The target is a DUF6968 domain-containing protein from Gemmatimonadota.

Target sequence: MDGAMSYVASVDLVAIDQAGKEVPVVFRVGAPEKVSSEEWRCHVSLDGLQEGLGFIHGADSMQALSLALGLAVTLLREFVARGGRLLYAGEQNKPLDESEWPLESYFGWLGDSPRAT

Starting minibinder: QSLSEQLIAKMRRAFDDQLSKGPTTLKGVRMVRAPIEYAFAAGMIIAKQRGLPTDEAERLYAEAMERVQRMLEALQ

Backbone model:
């Protein structure tokens, strides 16, 4: 089976922890899939940061997608909260205003913002 | 409040928020169950990453899922 996973959105990142260790990270989300008359699932990956996330389930396609993205955002926010930084992959030699991946510009409107002060 | 206690409180709040909706249909119960399962998955991953014990989180999840199961049984 030529079974490359199909994704609807993807971004390649480098995660730099507080100690300066760099790890490539691939953040991808798939199209929601119907698994039964009342259950959907949506694939999400953060390979490099957290392996094996897999399918997140929901009662409809919107909920499955929302929760899958929510899981990834939660884990990315946790990494940043621990002193981590996220950059676009392959842009480490560029100025930070070009290379830093702006997590909250993508998702800062999804509630639970870490900017409480 | 310890880091472990903060995580547990966050999970408990998420579970209680969903359970308080009191769904009266099978679809409504499934709409409540999915975010509870998501919150547990996120909490377990964070606990592992931070080296925190997971037994209280697992107990809270089991309690929440027992309540979901009772809702399903009441509707069938």
């Amino acid at each position: 089976m030529d079974g490359a996973m199909s994704y609807v959105a993807s971004v390649d990142l480098v995660a730099i922890d507080q100690a300066g260790k760099e790890v490539p990270v691939v953040f991808r989300v798939g199209a929601p899939e119907k698994v039964s008359s009342e259950e959907w699932r949506c694939h999400v990956s953060l390979d490099g940061l957290q392996e094996g996330l897999g399918f997140i389930h929901g009662a409809d396609s919107m909920q499955a997608l929302s929760l899958a993205l929510g899981l990834a955002v939660t884990l990315l926010r946790e990494f940043v909260a621990r002193g981590g930084r996220l950059l676009y992959a392959g842009e480490q030699n560029k100025p930070l205003d070009e290379s830093e991946w702006p997590l909250e510009s993508y998702f800062g409107w999804l509630g639970d913002s870490p900017r409480a002060t | 409040q310890s880091l472990s206690e903060q995580l547990i409180a966050k999970m408990r709040r998420a579970f209680d928020d969903q359970l308080s909706k009191g769904p009266t249909t099978l679809k409504g119960v499934r709409m409540v169950r999915a975010p509870i399962e998501y919150a547990f998955a996120a909490g377990m991953i964070i606990a592992k990453q931070r080296g925190l014990p997971t037994d209280e989180a697992e107990r809270l999840y089991a309690e929440a899922m027992e309540r979901v199961q009772r809702m399903l049984e009441a509707l069938q």

All structures and outcomes here were computed by comparing predicted interfaces, and none was measured.

## Mutant 1: Arg50Tyr

Arg50, on the binder's second helix, lay against target Glu78 and Arg82, forming a salt bridge with the glutamate despite the like charge nearby. With tyrosine there, predicted affinity decreased. The mutant could not be placed reliably on the target, but losing the charge pair was a plausible cause.

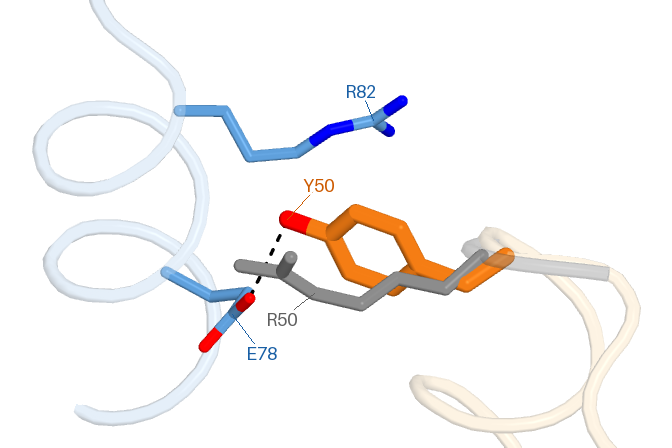
Arg50Tyr beside target Glu78 and Arg82, with the old side chain gray, the new one orange and target residues blue. Only one of the repeated predictions is pictured each time, with dashes for its possible hydrogen bonds; only those that persist from model to model count as bonds in the text.

## Mutant 2: Ala34Lys, Ile46Pro, Arg50Trp

In the starting design, Ala34 grazed target His57, Gly58, Gln63 and Leu67, while Ile46 and Arg50 both met target Glu78. Replacing all three gave a poorer predicted binder with no dependable binding geometry. A proline distorting the helix or the missing salt bridge could each have been responsible.

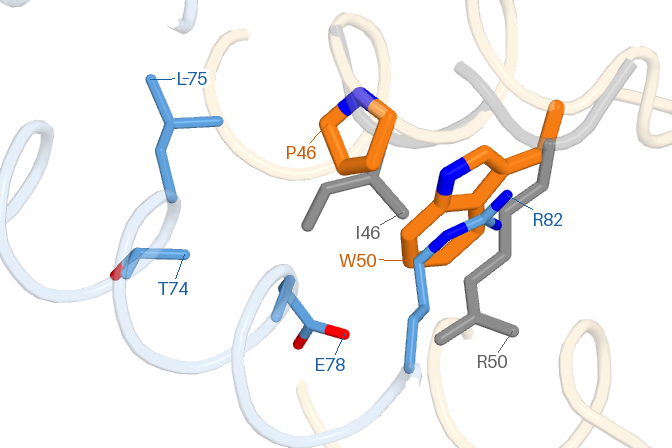
Arg50Trp and Ile46Pro near target Thr74, Leu75, Glu78 and Arg82.

## Mutant 3: Arg50Gly

Glycine removed the binder side chain that paired with target Glu78. This was computed to be unfavorable, and the binder's placement became uncertain. Since neither a large ring nor a bare backbone could stand in for arginine, its charge probably mattered, although glycine may also have loosened the helix.

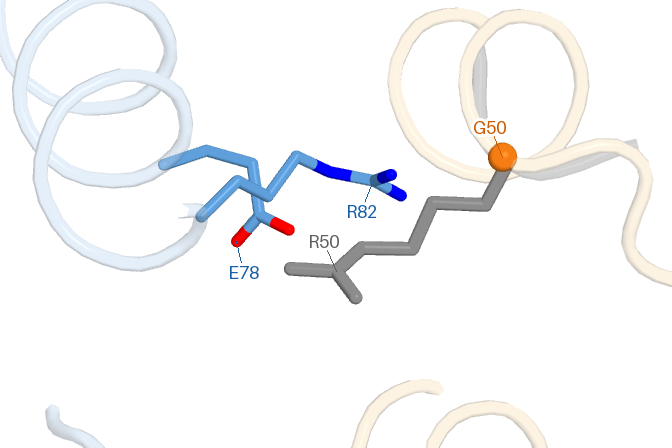
Arg50Gly with target Glu78 and Arg82.

## Mutant 4: Met31Asn, Tyr38Phe, Ala42Trp

Binder Met31 rested on target Ala59 and Gln63. Tyr38 covered target Leu67, Gly70 and Leu71, hydrogen-bonding to the Gly70 backbone and Thr74, and Ala42 just reached Leu71 and Thr74. Predicted binding was reduced, and no convincing complex emerged. Lost methionine packing, the missing hydroxyl and crowding by tryptophan were all possible causes.

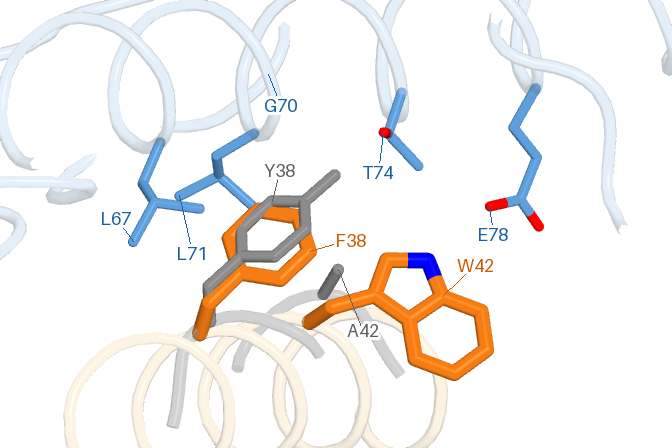
Tyr38Phe and Ala42Trp facing target Leu67, Gly70, Leu71 and Thr74.

## Mutant 5: Ala42Met, Ile46Trp

Both mutations added bulk, where Ala42 had skimmed target Leu71 and Thr74 and where Ile46 had leaned on target Glu78. Predicted affinity fell below that of the starting design. The new contacts could not be trusted, but the larger side chains may have held the helix off the surface.

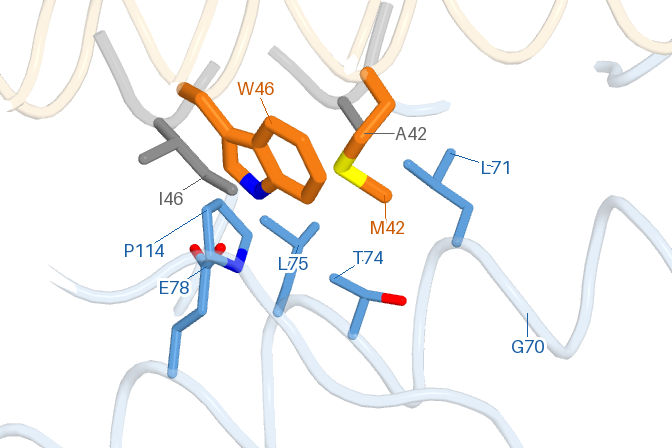
Ile46Trp and Ala42Met near target Leu71, Thr74, Leu75 and Glu78.

## Mutant 6: Arg30Phe, Tyr38Leu, Ala42Pro

Binder Arg30 formed a salt bridge with target Glu38, while Tyr38 and, more lightly, Ala42 met the target helix around Leu71 and Thr74. The combination was computed to be unfavorable and left the docking unresolved. It removed a charge pair and the tyrosine's hydrogen bonds and put proline inside a helix, so no single cause stood out.

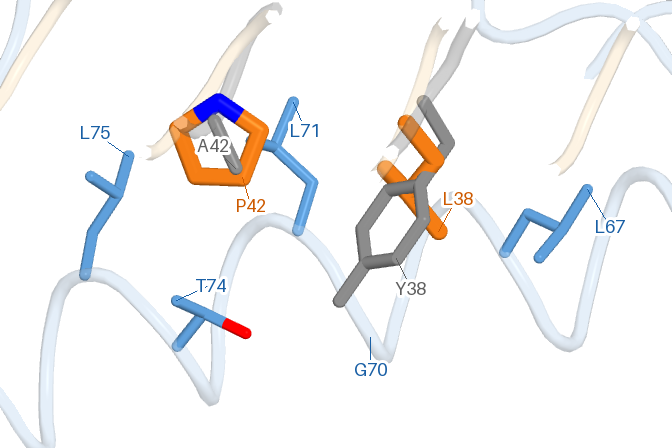
Tyr38Leu and Ala42Pro opposite target Leu67, Gly70, Leu71 and Thr74.

## Mutant 7: Pro35Ser, Ile45Val, Arg50Leu

Pro35 sat against target Leu67, Ile45 against target Gln50 and Leu75, and Arg50 against target Glu78 and Arg82. This mutant was a poorer predicted binder, so the starting design remained the running best. Its orientation was uncertain, and the result fitted a need for Arg50 without isolating it.

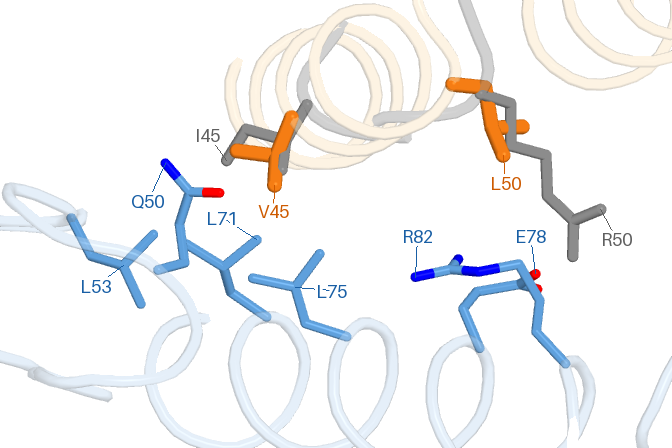
Ile45Val and Arg50Leu with target Gln50, Leu75, Glu78 and Arg82.

## Mutant 8: Gln49Gly

Binder Gln49 hydrogen-bonded to target Gln50. Glycine left predicted binding essentially unchanged and was not kept. Its backbone bonded to target Arg82 instead, while binder Leu26 reached target Glu38 and binder Arg30 gained a salt bridge to target Glu39. Either these contacts compensated or the original bond contributed little.

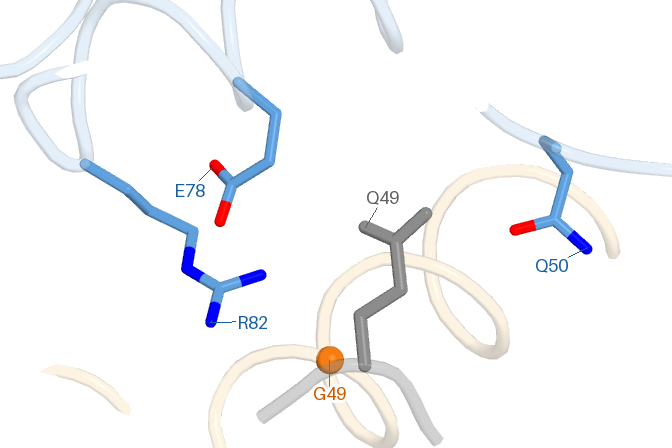
Gln49Gly near target Gln50, Glu78 and Arg82.

## Mutant 9: Leu3Glu, Lys10Glu, Met11Ile

These three residues lay on the binder's first helix, none in sustained contact with the target. Predicted affinity increased, and the mutant became the running best. Glu3 formed a salt bridge with target Arg82, Glu10 and Ile11 made no lasting contact, and binder Pro35 eased off target Leu67. An acid at Arg82 may have offset its repulsion with binder Arg50, though Leu3Glu was never tried alone.

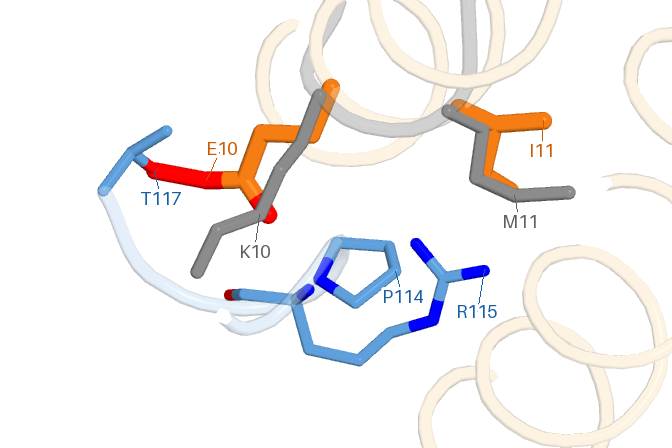
Lys10Glu and Met11Ile with target Pro114, Arg115 and Thr117.

## Mutant 10: Ile11Tyr, Ala39Leu, Arg50Met

In the running best, Ile11 and Ala39 had no regular target partner, and Arg50 still paired with target Glu78. Predicted binding was sharply reduced, with no credible arrangement of the complex. Methionine offered length without charge, which probably hurt, and the other two enlargements may have disturbed the binder's own packing.

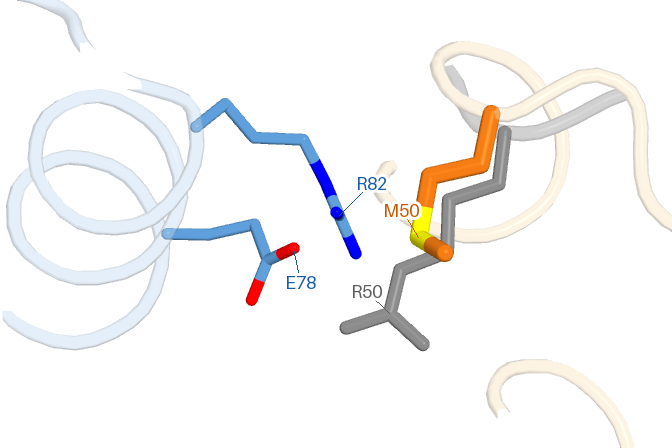
Arg50Met beside target Glu78 and Arg82.

## Mutant 11: Ile45Leu

Binder Ile45, nestled against target Gln50 and Leu75, was exchanged for its isomer. Predicted affinity decreased, so isoleucine stayed. Leucine touched the same residues, leaving the loss unexplained by contacts, though the site may be sensitive to side-chain shape.

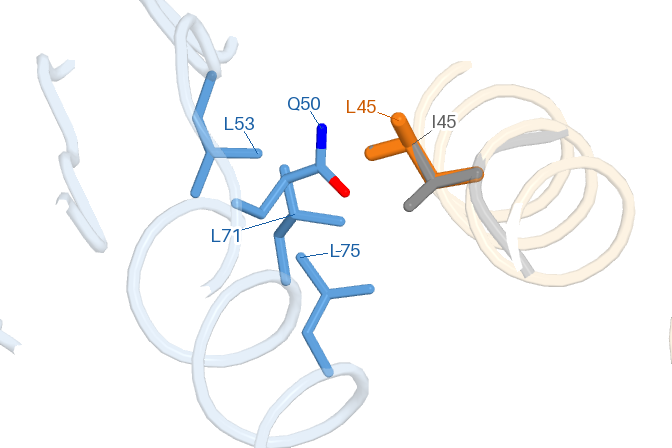
Ile45Leu among target Gln50, Leu53, Leu71 and Leu75.

## Mutant 12: Ala14Ile

Ala14, on the binder's first helix, made no persistent target contact. The isoleucine mutant was a comparable predicted binder and was set aside. The larger side chain found no partner either, and binder Arg30 lost its salt bridge with target Glu38, suggesting that this pair mattered little.

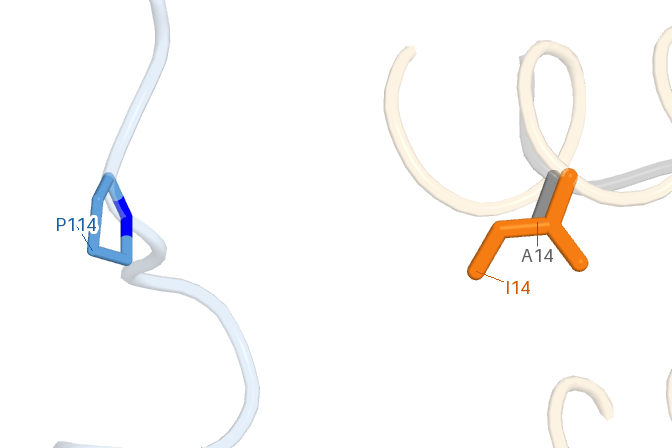
Ala14Ile with target Pro114.

## Mutant 13: Ala41Lys

Ala41 sat on the binder's second helix without engaging the target. Lysine was computed to be favorable and was carried forward. It lay along target Leu53, Ile56 and Leu71 and hydrogen-bonded to the Leu53 backbone. Lysine probably suited the site because its methylenes could cover hydrophobic surface while its amino group reached a carbonyl.

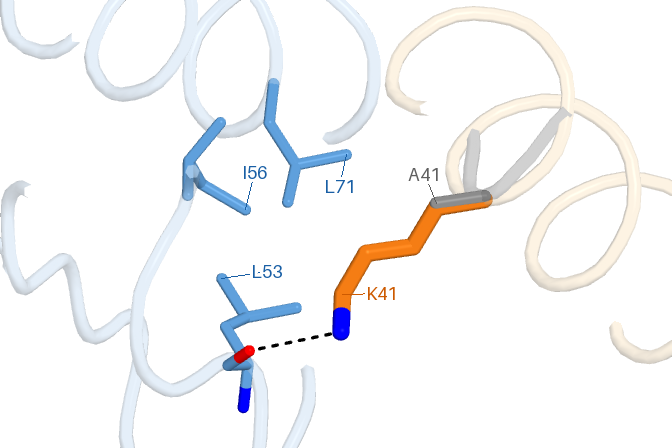
Ala41Lys against target Leu53, Ile56 and Leu71.

## Mutant 14: Pro35Ala

By now binder Pro35 only brushed target Gln63 and Leu67. Predicted binding was improved with alanine, which joined the running best. Local contact stayed just as light, but binder Lys27 gained packing and a salt bridge with target Asp60, while binder Lys41 stopped packing against target Leu53. Restoring a backbone NH may have regularized the helix and seated its start better.

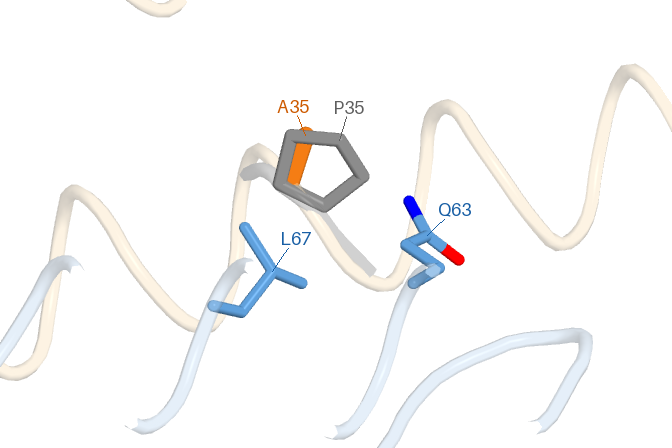
Pro35Ala near target Gln63 and Leu67.

## Mutant 15: Arg30Ala

This mutation cut back the binder arginine that lay on target Glu38 and paired with its charge. Predicted affinity held about level, and Arg30 was retained. Alanine settled against target Ala59, and binder Lys41 regained its packing with target Leu53. The salt bridge again seemed dispensable, or at least replaceable by modest packing.

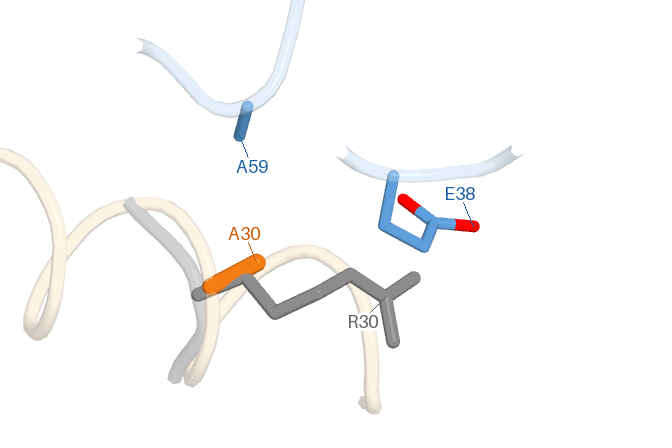
Arg30Ala with target Glu38 and Ala59.

## Mutant 16: Glu37Arg, Tyr38Met

Binder Glu37 had no stable target contact, whereas Tyr38 covered target Leu67, Gly70 and Leu71 and hydrogen-bonded to Gly70 and Thr74. The double mutant was a better predicted binder and became the running best. Met38 gave up those bonds and fitted against target Ile56, Leu67 and Leu71, and binder Lys41 packed against target Leu53 again. A flexible nonpolar chain may have matched this patch better than a rigid ring. Arg37 found no steady partner, but its charge reversal could also have contributed.

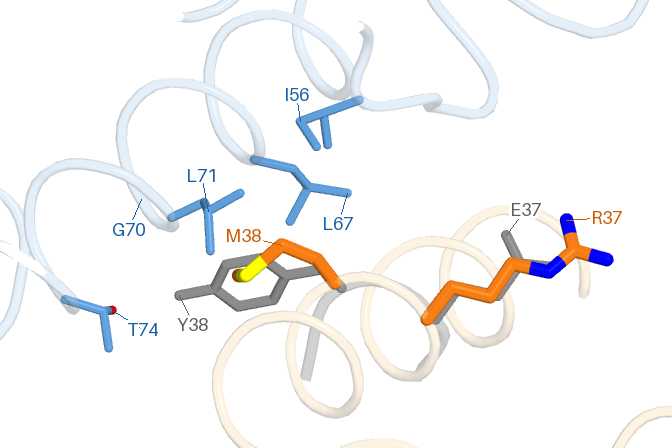
Tyr38Met and Glu37Arg by target Ile56, Leu67, Gly70, Leu71 and Thr74.

## Mutant 17: Lys27His

Binder Lys27 rested on target Asp60 in a salt bridge. Histidine was computed to be roughly neutral and was not adopted. It hydrogen-bonded to Asp60 and touched target Ala59, while binder Ala34 closed onto target Gly58. These contacts apparently made up for the charge pair.

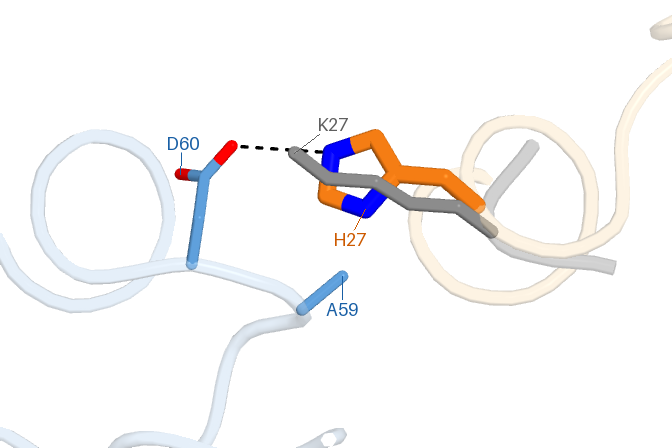
Lys27His beside target Ala59 and Asp60.

## Mutant 18: Ile45Ser

A small polar residue replaced the binder isoleucine that spanned target Gln50 and Leu75. Predicted binding was reduced, and the mutation was dropped. Serine kept only the Leu75 contact. Taken with the leucine result, this suggested that the site needed both the bulk and the shape of isoleucine.

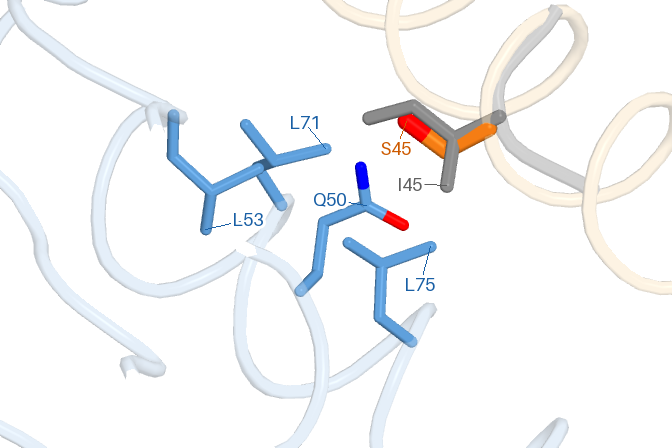
Ile45Ser among target Gln50, Leu53, Leu71 and Leu75.

## Mutant 19: Gln18Glu, Gln49Leu

Gln18, on the binder's first helix, had no consistent target partner, and Gln49 hydrogen-bonded to target Gln50. Predicted affinity was much the same, and neither mutation was kept. Glu18 remained unengaged and Leu49 only grazed Gln50, again implying that the hydrogen bond was worth little.

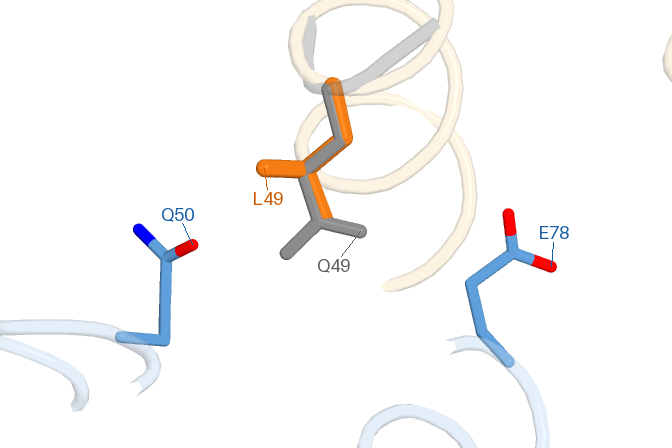
Gln49Leu near target Gln50 and Glu78.

## The final design

The best design overall was mutant 16, a far better predicted binder than the start, with a confidently modelled interface. It carried Leu3Glu, Lys10Glu, Met11Ile, Pro35Ala, Glu37Arg, Tyr38Met and Ala41Lys.

Final sequence: QSESEQLIAEIRRAFDDQLSKGPTTLKGVRMVRAAIRMAFKAGMIIAKQRGLPTDEAERLYAEAMERVQRMLEALQ

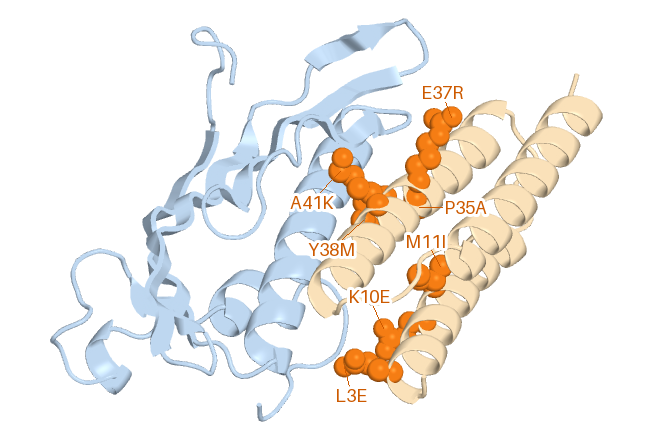
The whole final complex, with the target pale blue, the binder pale orange and side chains that differ from the start as orange spheres.

The predictions favored a binder whose second helix covered the target's hydrophobic patch of Leu53, Ile56, Leu67, Leu71 and Leu75. That meant lysine at binder position 41 for packing and a backbone hydrogen bond, isoleucine at 45, and methionine at 38, tested only alongside Arg37. Binder Met31 and Ile46 packed at either end, though neither was varied alone.

Around this patch, the predictions favored complementary charges, above all binder Arg50 against target Glu78. The preferred designs also set Glu3 against target Arg82 and Lys27 against target Asp60, where a hydrogen-bonding histidine did about as well. Binder positions 30 and 49 tolerated change. The predictions argued against removing Arg50, putting leucine or serine at 45, and leaving proline in the second helix. Bulky residues at 42 and 46 also looked unpromising, though only combined mutations tested them.